# Antibody Fv variants against an Actinomycetes glutaredoxin family protein

Target sequence: MAWAPAGRLAVVTREGCQLCVVALETVRRVAAEHDLDVEVVDVDRDPELLARYSEEVPVTFVDGAQHDYWRVDETRLRAALERS

Starting Fv (heavy chain H: and light chain L:, each numbered sequentially): VH: EVQLQESGPSLVKPSQTLSLTCSVTGDSITRYELNWIRKFPGNKLEYMGYIDRSGNTDYSPSLKSRISITRDTSKNQHYLQLNSVTSEDTATYYCASIGSSDIPSLRYWGQGTTLTVSS VL: DIVMTQSHKFMSTSVGHRVSITCKASQDIYFILAWYQQKPGQSPKLLIYWASNRFTGVPDRFTGSGSGTDFTLTISNVQSEDLADYFCQQNYTRLLTFGGGTKLEIK

Structure prediction before any mutation:
Amino acid sequence: MAWAPAGRLAVVTREGCQLCVVALETVRRVAAEHDLDVEVVDVDRDPELLARYSEEVPVTFVDGAQHDYWRVDETRLRAALERS
Amino acid sequence: EVQLQESGPSLVKPSQTLSLTCSVTGDSITRYELNWIRKFPGNKLEYMGYIDRSGNTDYSPSLKSRISITRDTSKNQHYLQLNSVTSEDTATYYCASIGSSDIPSLRYWGQGTTLTVSS
Amino acid sequence: DIVMTQSHKFMSTSVGHRVSITCKASQDIYFILAWYQQKPGQSPKLLIYWASNRFTGVPDRFTGSGSGTDFTLTISNVQSEDLADYFCQQNYTRLLTFGGGTKLEIK
């Protein structure tokens, strides 16, 4: 079974990742505006996640679909959340 | 190691469509974000747009109405199309790539191809 | 879009001196800023990424500093081969933007 996000917003991250800190700060700020929880997933927790996402962390998911990798633009993120 | 090379015409007339190719060797283009940048005679760089690893595109607002970036993964190439050119599009055009979250910057650049738009 | 401003289009210095090139972002871009060097007749080359990390092979006389909106590229002990255009570039958003460039002249 492939991993999939449990809720509307998830971020696949790695410990010690500088871009992940910035991406999470952005995602959490936008999530607070929409009263949404953010699922945070460690890419290193199992081989399947590592194989799928290691080169793209941080990976942001909106509504079950990959939204962005490496970076998060809060305008694009708001638009994606508001499209549903 | 990844190498990029631009090719296309050196001269086009106003109102024509510019079509450029970026040929990539050393790795699959599907592992990279592929970007087009141009340098004007006044030495300013302008970011034009990208095609990401998933094939999604976006473009600089000033160019959105007339630009298209595409790729052919089987030929390991990506392409720039710029419609309705004017003399203001005279520039050296570069393709460049980003391939790692560890170095999220334009690490690999082509040699550039100079285009003149002249009536 | 994020506007990157390099306030000096031209700067002049002498071999052995120190020069600082500035770059200002129109909004907070954290540390997600790169510097490029473009020597005459060459393609741009990455010098600094994440504001302060030297790319492989870049001499340690090149130092990047700053965060947020204000960034500086400092070249100590300037050499004649440092004659180039220098560009900052933000990569905080998907659509990248460059500063206007600073041409360093060496006498």

All structures and outcomes here are computed predictions, with no binding measurements behind them.

## 1. H:E33Y/H:R53K/L:R94K

This combination was computed to be strongly unfavorable relative to the starting Fv, which remained the template (the best design so far). Originally, H:E33 in CDR-H1 formed a salt bridge with target R71, hydrogen-bonded to Y69 and lay against Y69 and W70. H:R53 in CDR-H2 paired with target E55 and E56 and made a backbone hydrogen bond to Y69, while L:R94 in CDR-L3 paired with target D68.

The variant could not be placed reliably on the target. Tyrosine removed a negative charge and the lysines offered fewer hydrogen-bonding options than arginine, but their separate effects were unknown.

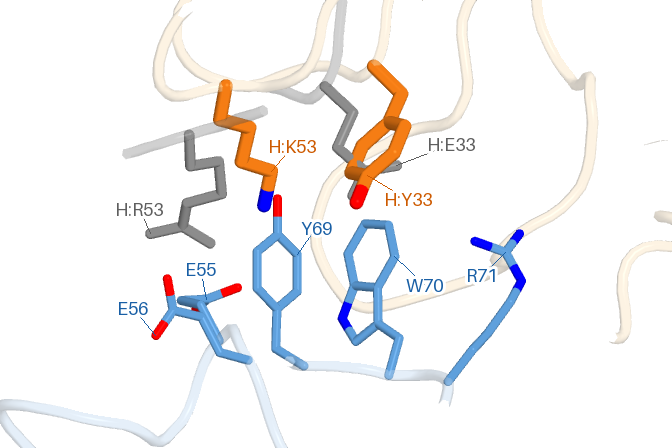
H:R53K and H:E33Y near target E55, E56 and Y69–R71, with old side chains gray, new ones orange and target residues blue. The close-ups each come from a single predicted structure, whose polar contacts are dashed; the text follows the consensus of the predictions, so the two can differ.

## 2. H:S101R

H:S101R was computed to be about neutral and was not kept. The CDR-H3 serine had rested on target W70. Arginine also reached E55 and V57, hydrogen-bonding to the V57 backbone. However, it came near the positive charge of target R14, and H:I98 lost its contact with W70, so gains and costs may have cancelled.

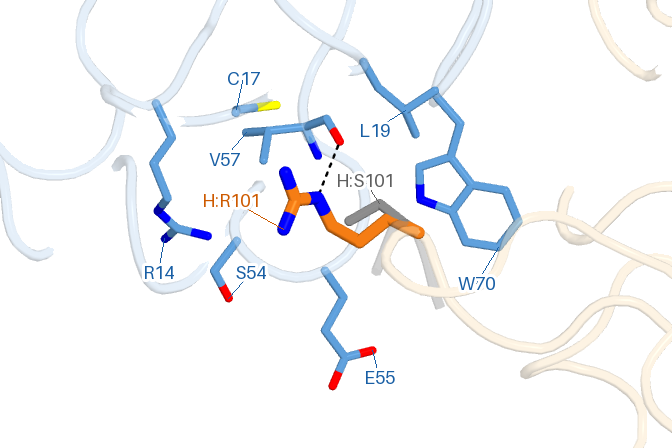
H:S101R with surrounding target residues, including R14, E55, V57 and W70.

## 3. H:S101N/L:Y92H/L:L96R

Together, these replacements were computed to be highly unfavorable, and the template stood. H:S101 had contacted target W70. In CDR-L3, L:Y92 had packed against target V22 and hydrogen-bonded to T26, while L:L96 grazed R71. No dependable model of the new complex emerged. An arginine beside target R71 might have been repelled, but none of these replacements was tested alone.

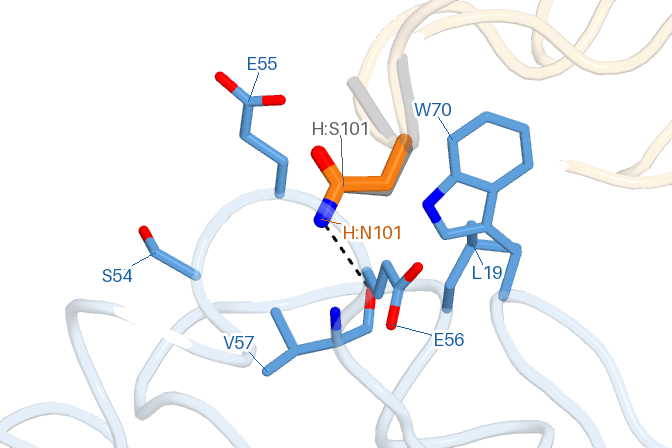
H:S101N with target L19, S54–V57 and W70.

## 4. H:Y32K

Lysine at this CDR-H1 position was computed to be unfavorable and was dropped. H:Y32 had no persistent target contact, and the variant's binding geometry was uncertain, so direct contacts did not explain the result.

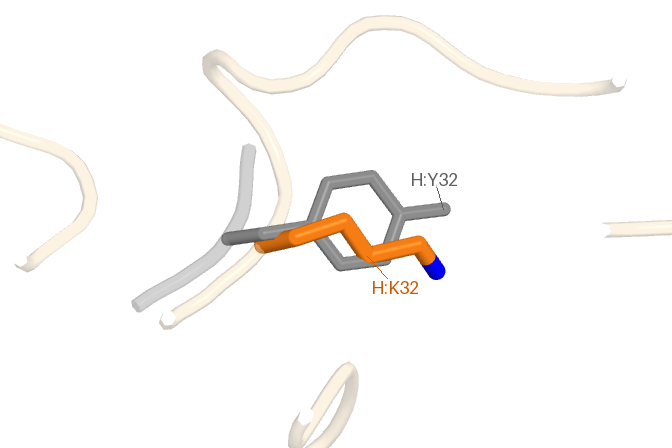
H:Y32K, with no target residue near enough to show.

## 5. H:P104L

H:P104L was computed to be strongly favorable and became the template. The CDR-H3 proline had touched only target L19. Leucine kept that contact and extended to W70 and R71, linking a target helix with the neighboring loop. Its branched, nonpolar side chain probably filled the space between L19, the tryptophan ring and the aliphatic part of R71. L:R94 also no longer sat close to the like charge of target R71.

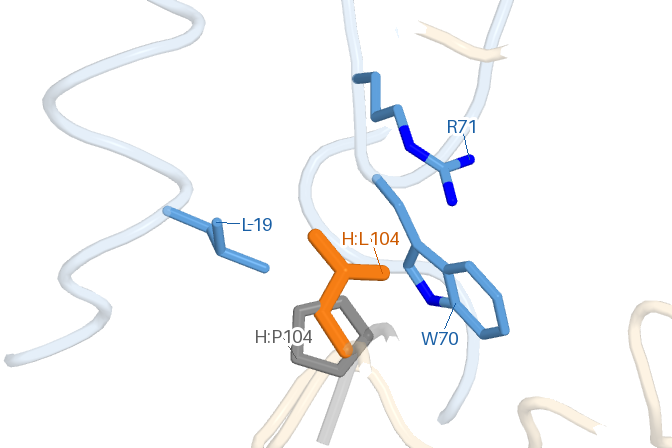
H:P104L with target L19, W70 and R71.

## 6. H:S101A/H:S105A/L:N91S

The calculation found this set favorable, and all three replacements entered the template. In the preceding model, H:S101 had hydrogen-bonded to the target V57 backbone; alanine gave that up but stayed against W70. H:105, also in CDR-H3, made no lasting target contact as either residue. In CDR-L3, L:S91 retained the backbone hydrogen bond to target R71 but lacked the additional bond made by asparagine. L:I32 also lost its packing against target L19.

These losses did not explain the gain. Smaller side chains may have let the loops settle better, but no single replacement could be credited.

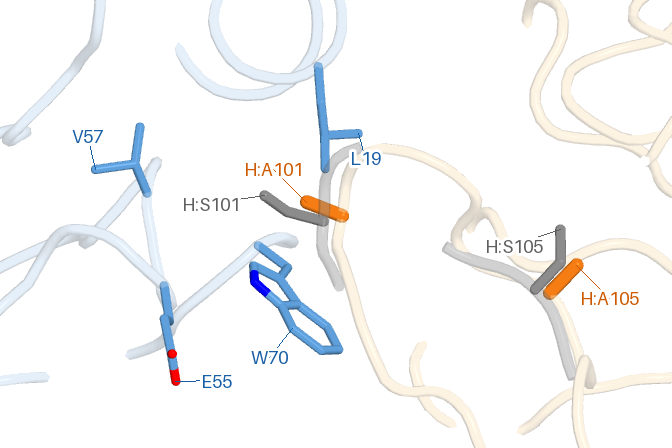
H:S101A and H:S105A with target L19, E55, V57 and W70.

## 7. H:L104Y

Tyrosine was computed to be unfavorable here, so leucine stayed. H:Y104 still packed against target L19 and W70, but no longer against R71. The backbone hydrogen bonds from L:S91 and L:T93 to R71 disappeared too, although L:I32 gained contact with target V22. With proline also inferior to leucine, the site seemed to suit a medium-sized aliphatic group, and the larger ring may have disturbed the fit around R71.

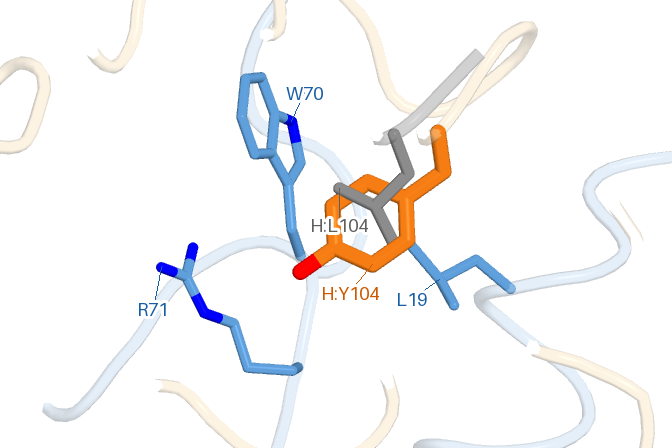
H:L104Y with target L19, W70 and R71.

## 8. L:I32P

This CDR-L1 replacement was computed to be unfavorable and was discarded. Isoleucine had only brushed target L19 and V22, and proline made no consistent contact. The larger changes were next door: L:Y30 lost its packing against target V22, and L:F31 against Q18 and V22. Proline restricts the backbone and probably reshaped the loop that held these rings on the target helix.

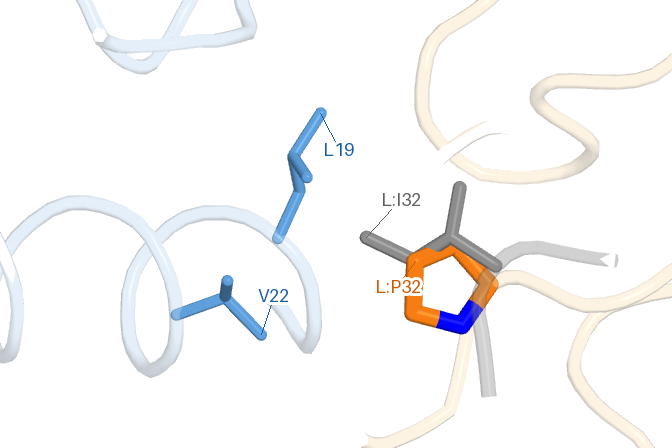
L:I32P with target L19 and V22.

## 9. L:R94F

The computed effect of L:R94F was negligible, leaving the template unchanged. Arginine had formed a salt bridge with target D68 while lying close to the positively charged R76. Phenylalanine removed both the attraction and the repulsion, and packed against target D68, R71, V72 and D73. The broader contact may have just compensated for placing a nonpolar ring among mostly charged residues.

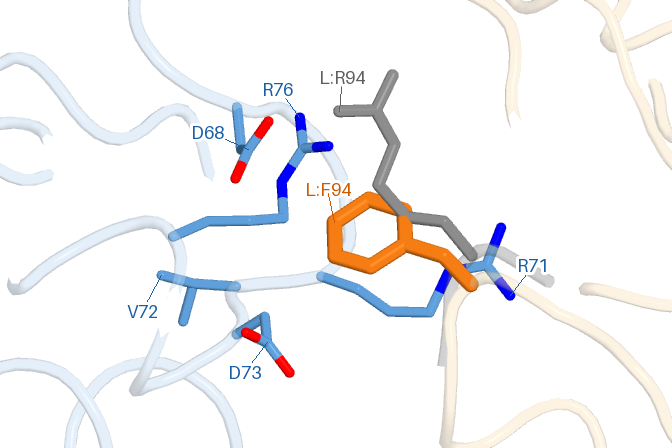
L:R94F with target D68, R71–D73 and R76.

## 10. L:Y30V

Valine at this CDR-L1 position was computed to make little difference and was not adopted. Tyrosine had packed against target V22 and hydrogen-bonded to E25. Valine preserved only the packing, while L:I32 gained contact with V22. The E25 hydrogen bond therefore seemed dispensable as long as V22 stayed covered.

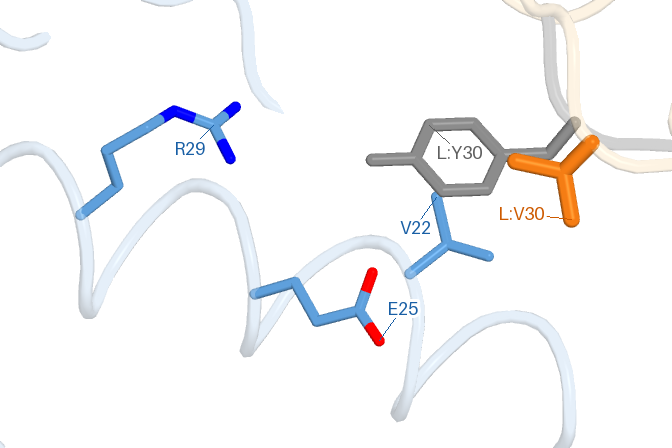
L:Y30V with target V22, E25 and R29.

## 11. H:E33V

H:E33V was computed to be unfavorable, and the template kept glutamate. Valine still touched target W70 but lost the R71 salt bridge and both the hydrogen bond and packing with Y69. H:D52 also lost contact with Y69, and L:T93 its backbone hydrogen bond to R71, while L:I32 gained packing on target V22. The carboxylate, which valine could not mimic, appeared to help organize the interface around this target loop.

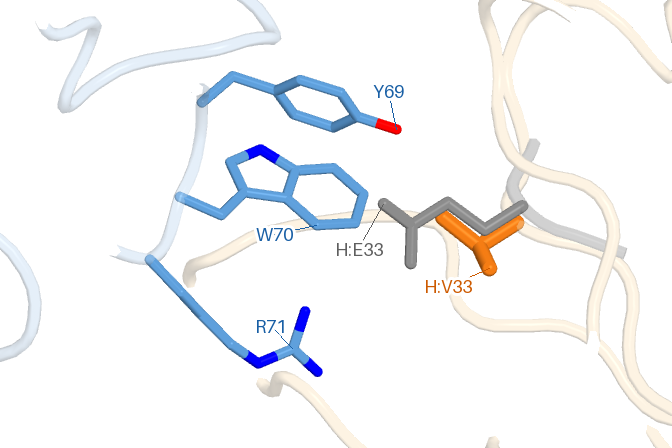
H:E33V with target Y69, W70 and R71.

## 12. H:E33L

Leucine at the same position was computed to be strongly unfavorable and was also rejected. It made only marginal contact with target Y69, W70 and R71, with neither glutamate's hydrogen bond nor its salt bridge. Together with valine, this suggested that hydrophobic bulk could not substitute for the acid. The contacts did not clearly show why leucine fared worse than valine.

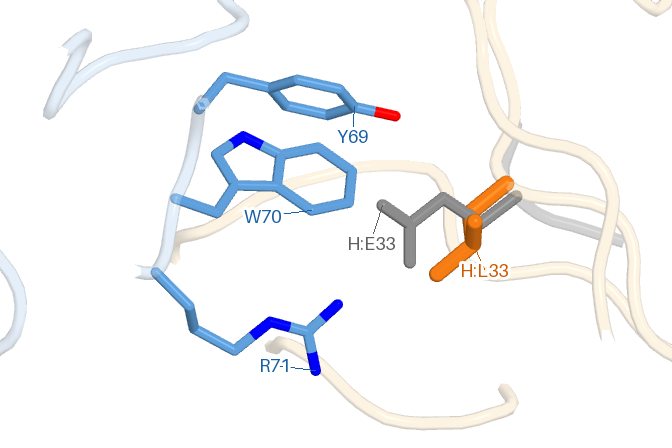
H:E33L with target Y69, W70 and R71.

## 13. H:R31S/H:S100T/L:S91N

In combination, these replacements were computed to be unfavorable, and none was carried forward. Serine at H:31 in CDR-H1 lost arginine's salt bridge with target E55. H:100 in CDR-H3 only skimmed target W70 as either residue, and L:N91 restored the additional hydrogen bond to target R71.

Elsewhere, packing was lost between H:R53 and target E56 and between H:L104 and R71, as was the L:T93 backbone bond to R71. Either the missing salt bridge or a shift around R71 could have contributed, and the variant did not separate them.

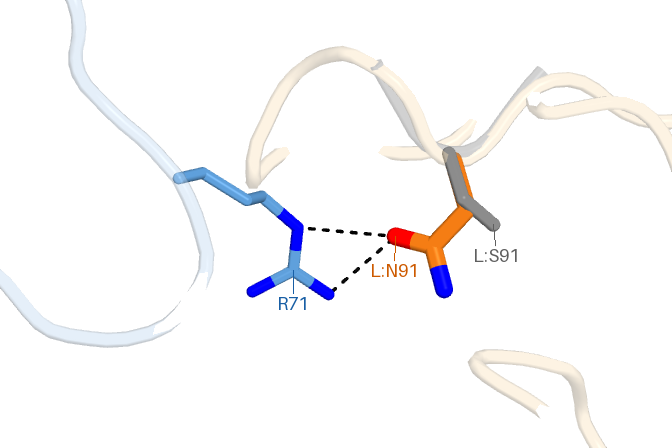
L:S91N with target R71.

## 14. L:R94H

Histidine was computed to be favorable and joined the template. Arginine had paired with target D68 but faced the like charge of R76. L:H94 hydrogen-bonded to both and packed against D68, R71 and R76. Target R76 also gained a hydrogen bond with H:Y50 and a salt bridge with H:D58, both in CDR-H2.

Because phenylalanine had been neutral, removing the positive charge did not seem sufficient. Histidine, mostly uncharged and able to both donate and accept hydrogen bonds, probably suited a site between an acid and a base.

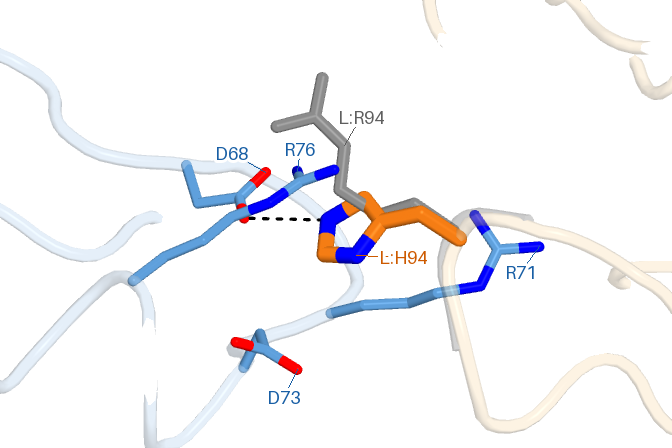
L:R94H with target D68, R71, D73 and R76.

## 15. H:Y32K

On the updated template, H:Y32K was again computed to be unfavorable and was not retained. Neither tyrosine nor lysine held a stable target contact. However, the adjacent H:E33 lost its salt bridge with target R71 and its hydrogen bond and packing with Y69. Tyrosine may have supported the loop conformation that positioned the glutamate, or lysine's charge may have drawn the glutamate away.

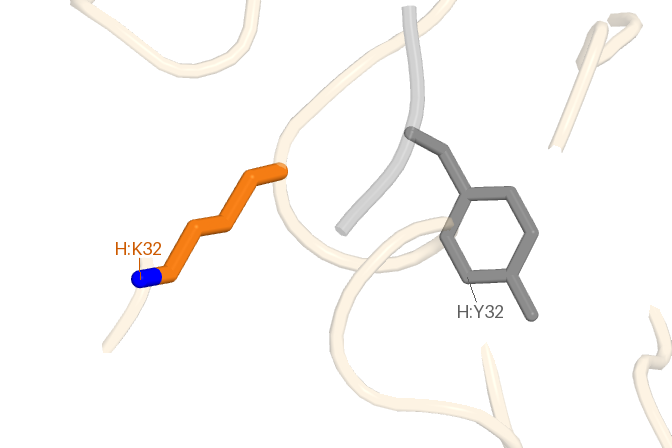
H:Y32K, with the previous binder superimposed on the new pose and no target residue near enough to show.

## Final design and target preferences

The best design was variant 14, carrying H:S101A/H:P104L/H:S105A/L:N91S/L:R94H. It was computed to be strongly favorable relative to the start, and its interface was modelled with confidence.

Final sequence: VH: EVQLQESGPSLVKPSQTLSLTCSVTGDSITRYELNWIRKFPGNKLEYMGYIDRSGNTDYSPSLKSRISITRDTSKNQHYLQLNSVTSEDTATYYCASIGSADILALRYWGQGTTLTVSS VL: DIVMTQSHKFMSTSVGHRVSITCKASQDIYFILAWYQQKPGQSPKLLIYWASNRFTGVPDRFTGSGSGTDFTLTISNVQSEDLADYFCQQSYTHLLTFGGGTKLEIK

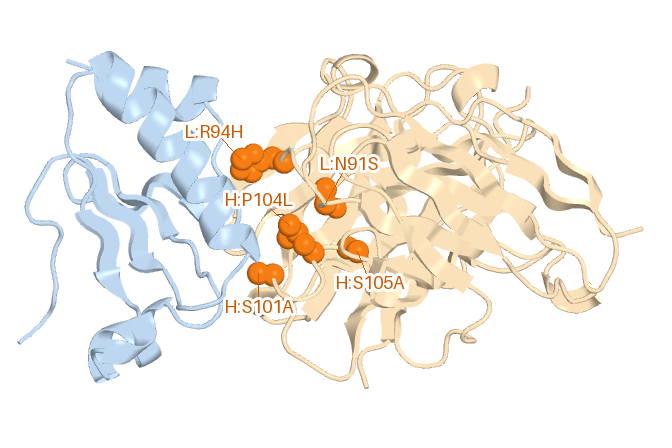
The final complex, with the target pale blue, the binder pale orange and side chains that differ from the start as orange spheres.

The predictions favored an interface centered on target Y69, W70 and R71. This called for glutamate at H:33 to engage Y69 and R71, and a medium-sized aliphatic residue, leucine, at H:104 to span L19, W70 and R71. At L:94, a polar ring able to bond with both target D68 and R76 was preferred, with H:Y50 and H:D58 also engaging R76.

Around this center, H:R31 and H:R53 matched the acidic target E55/E56 pair, though neither was tested alone. L:Y30, L:F31, L:W50 and L:Y92 covered the target helix at Q18, L19 and V22, where L:30 could be aromatic or aliphatic. Small residues at H:101, H:105 and L:91 were favored as a group.

The predictions argued against hydrophobic residues at H:33 and tyrosine at H:104. They also disfavored lysine at H:32 and proline at L:32, positions with little target contact of their own that appeared to support their neighbors.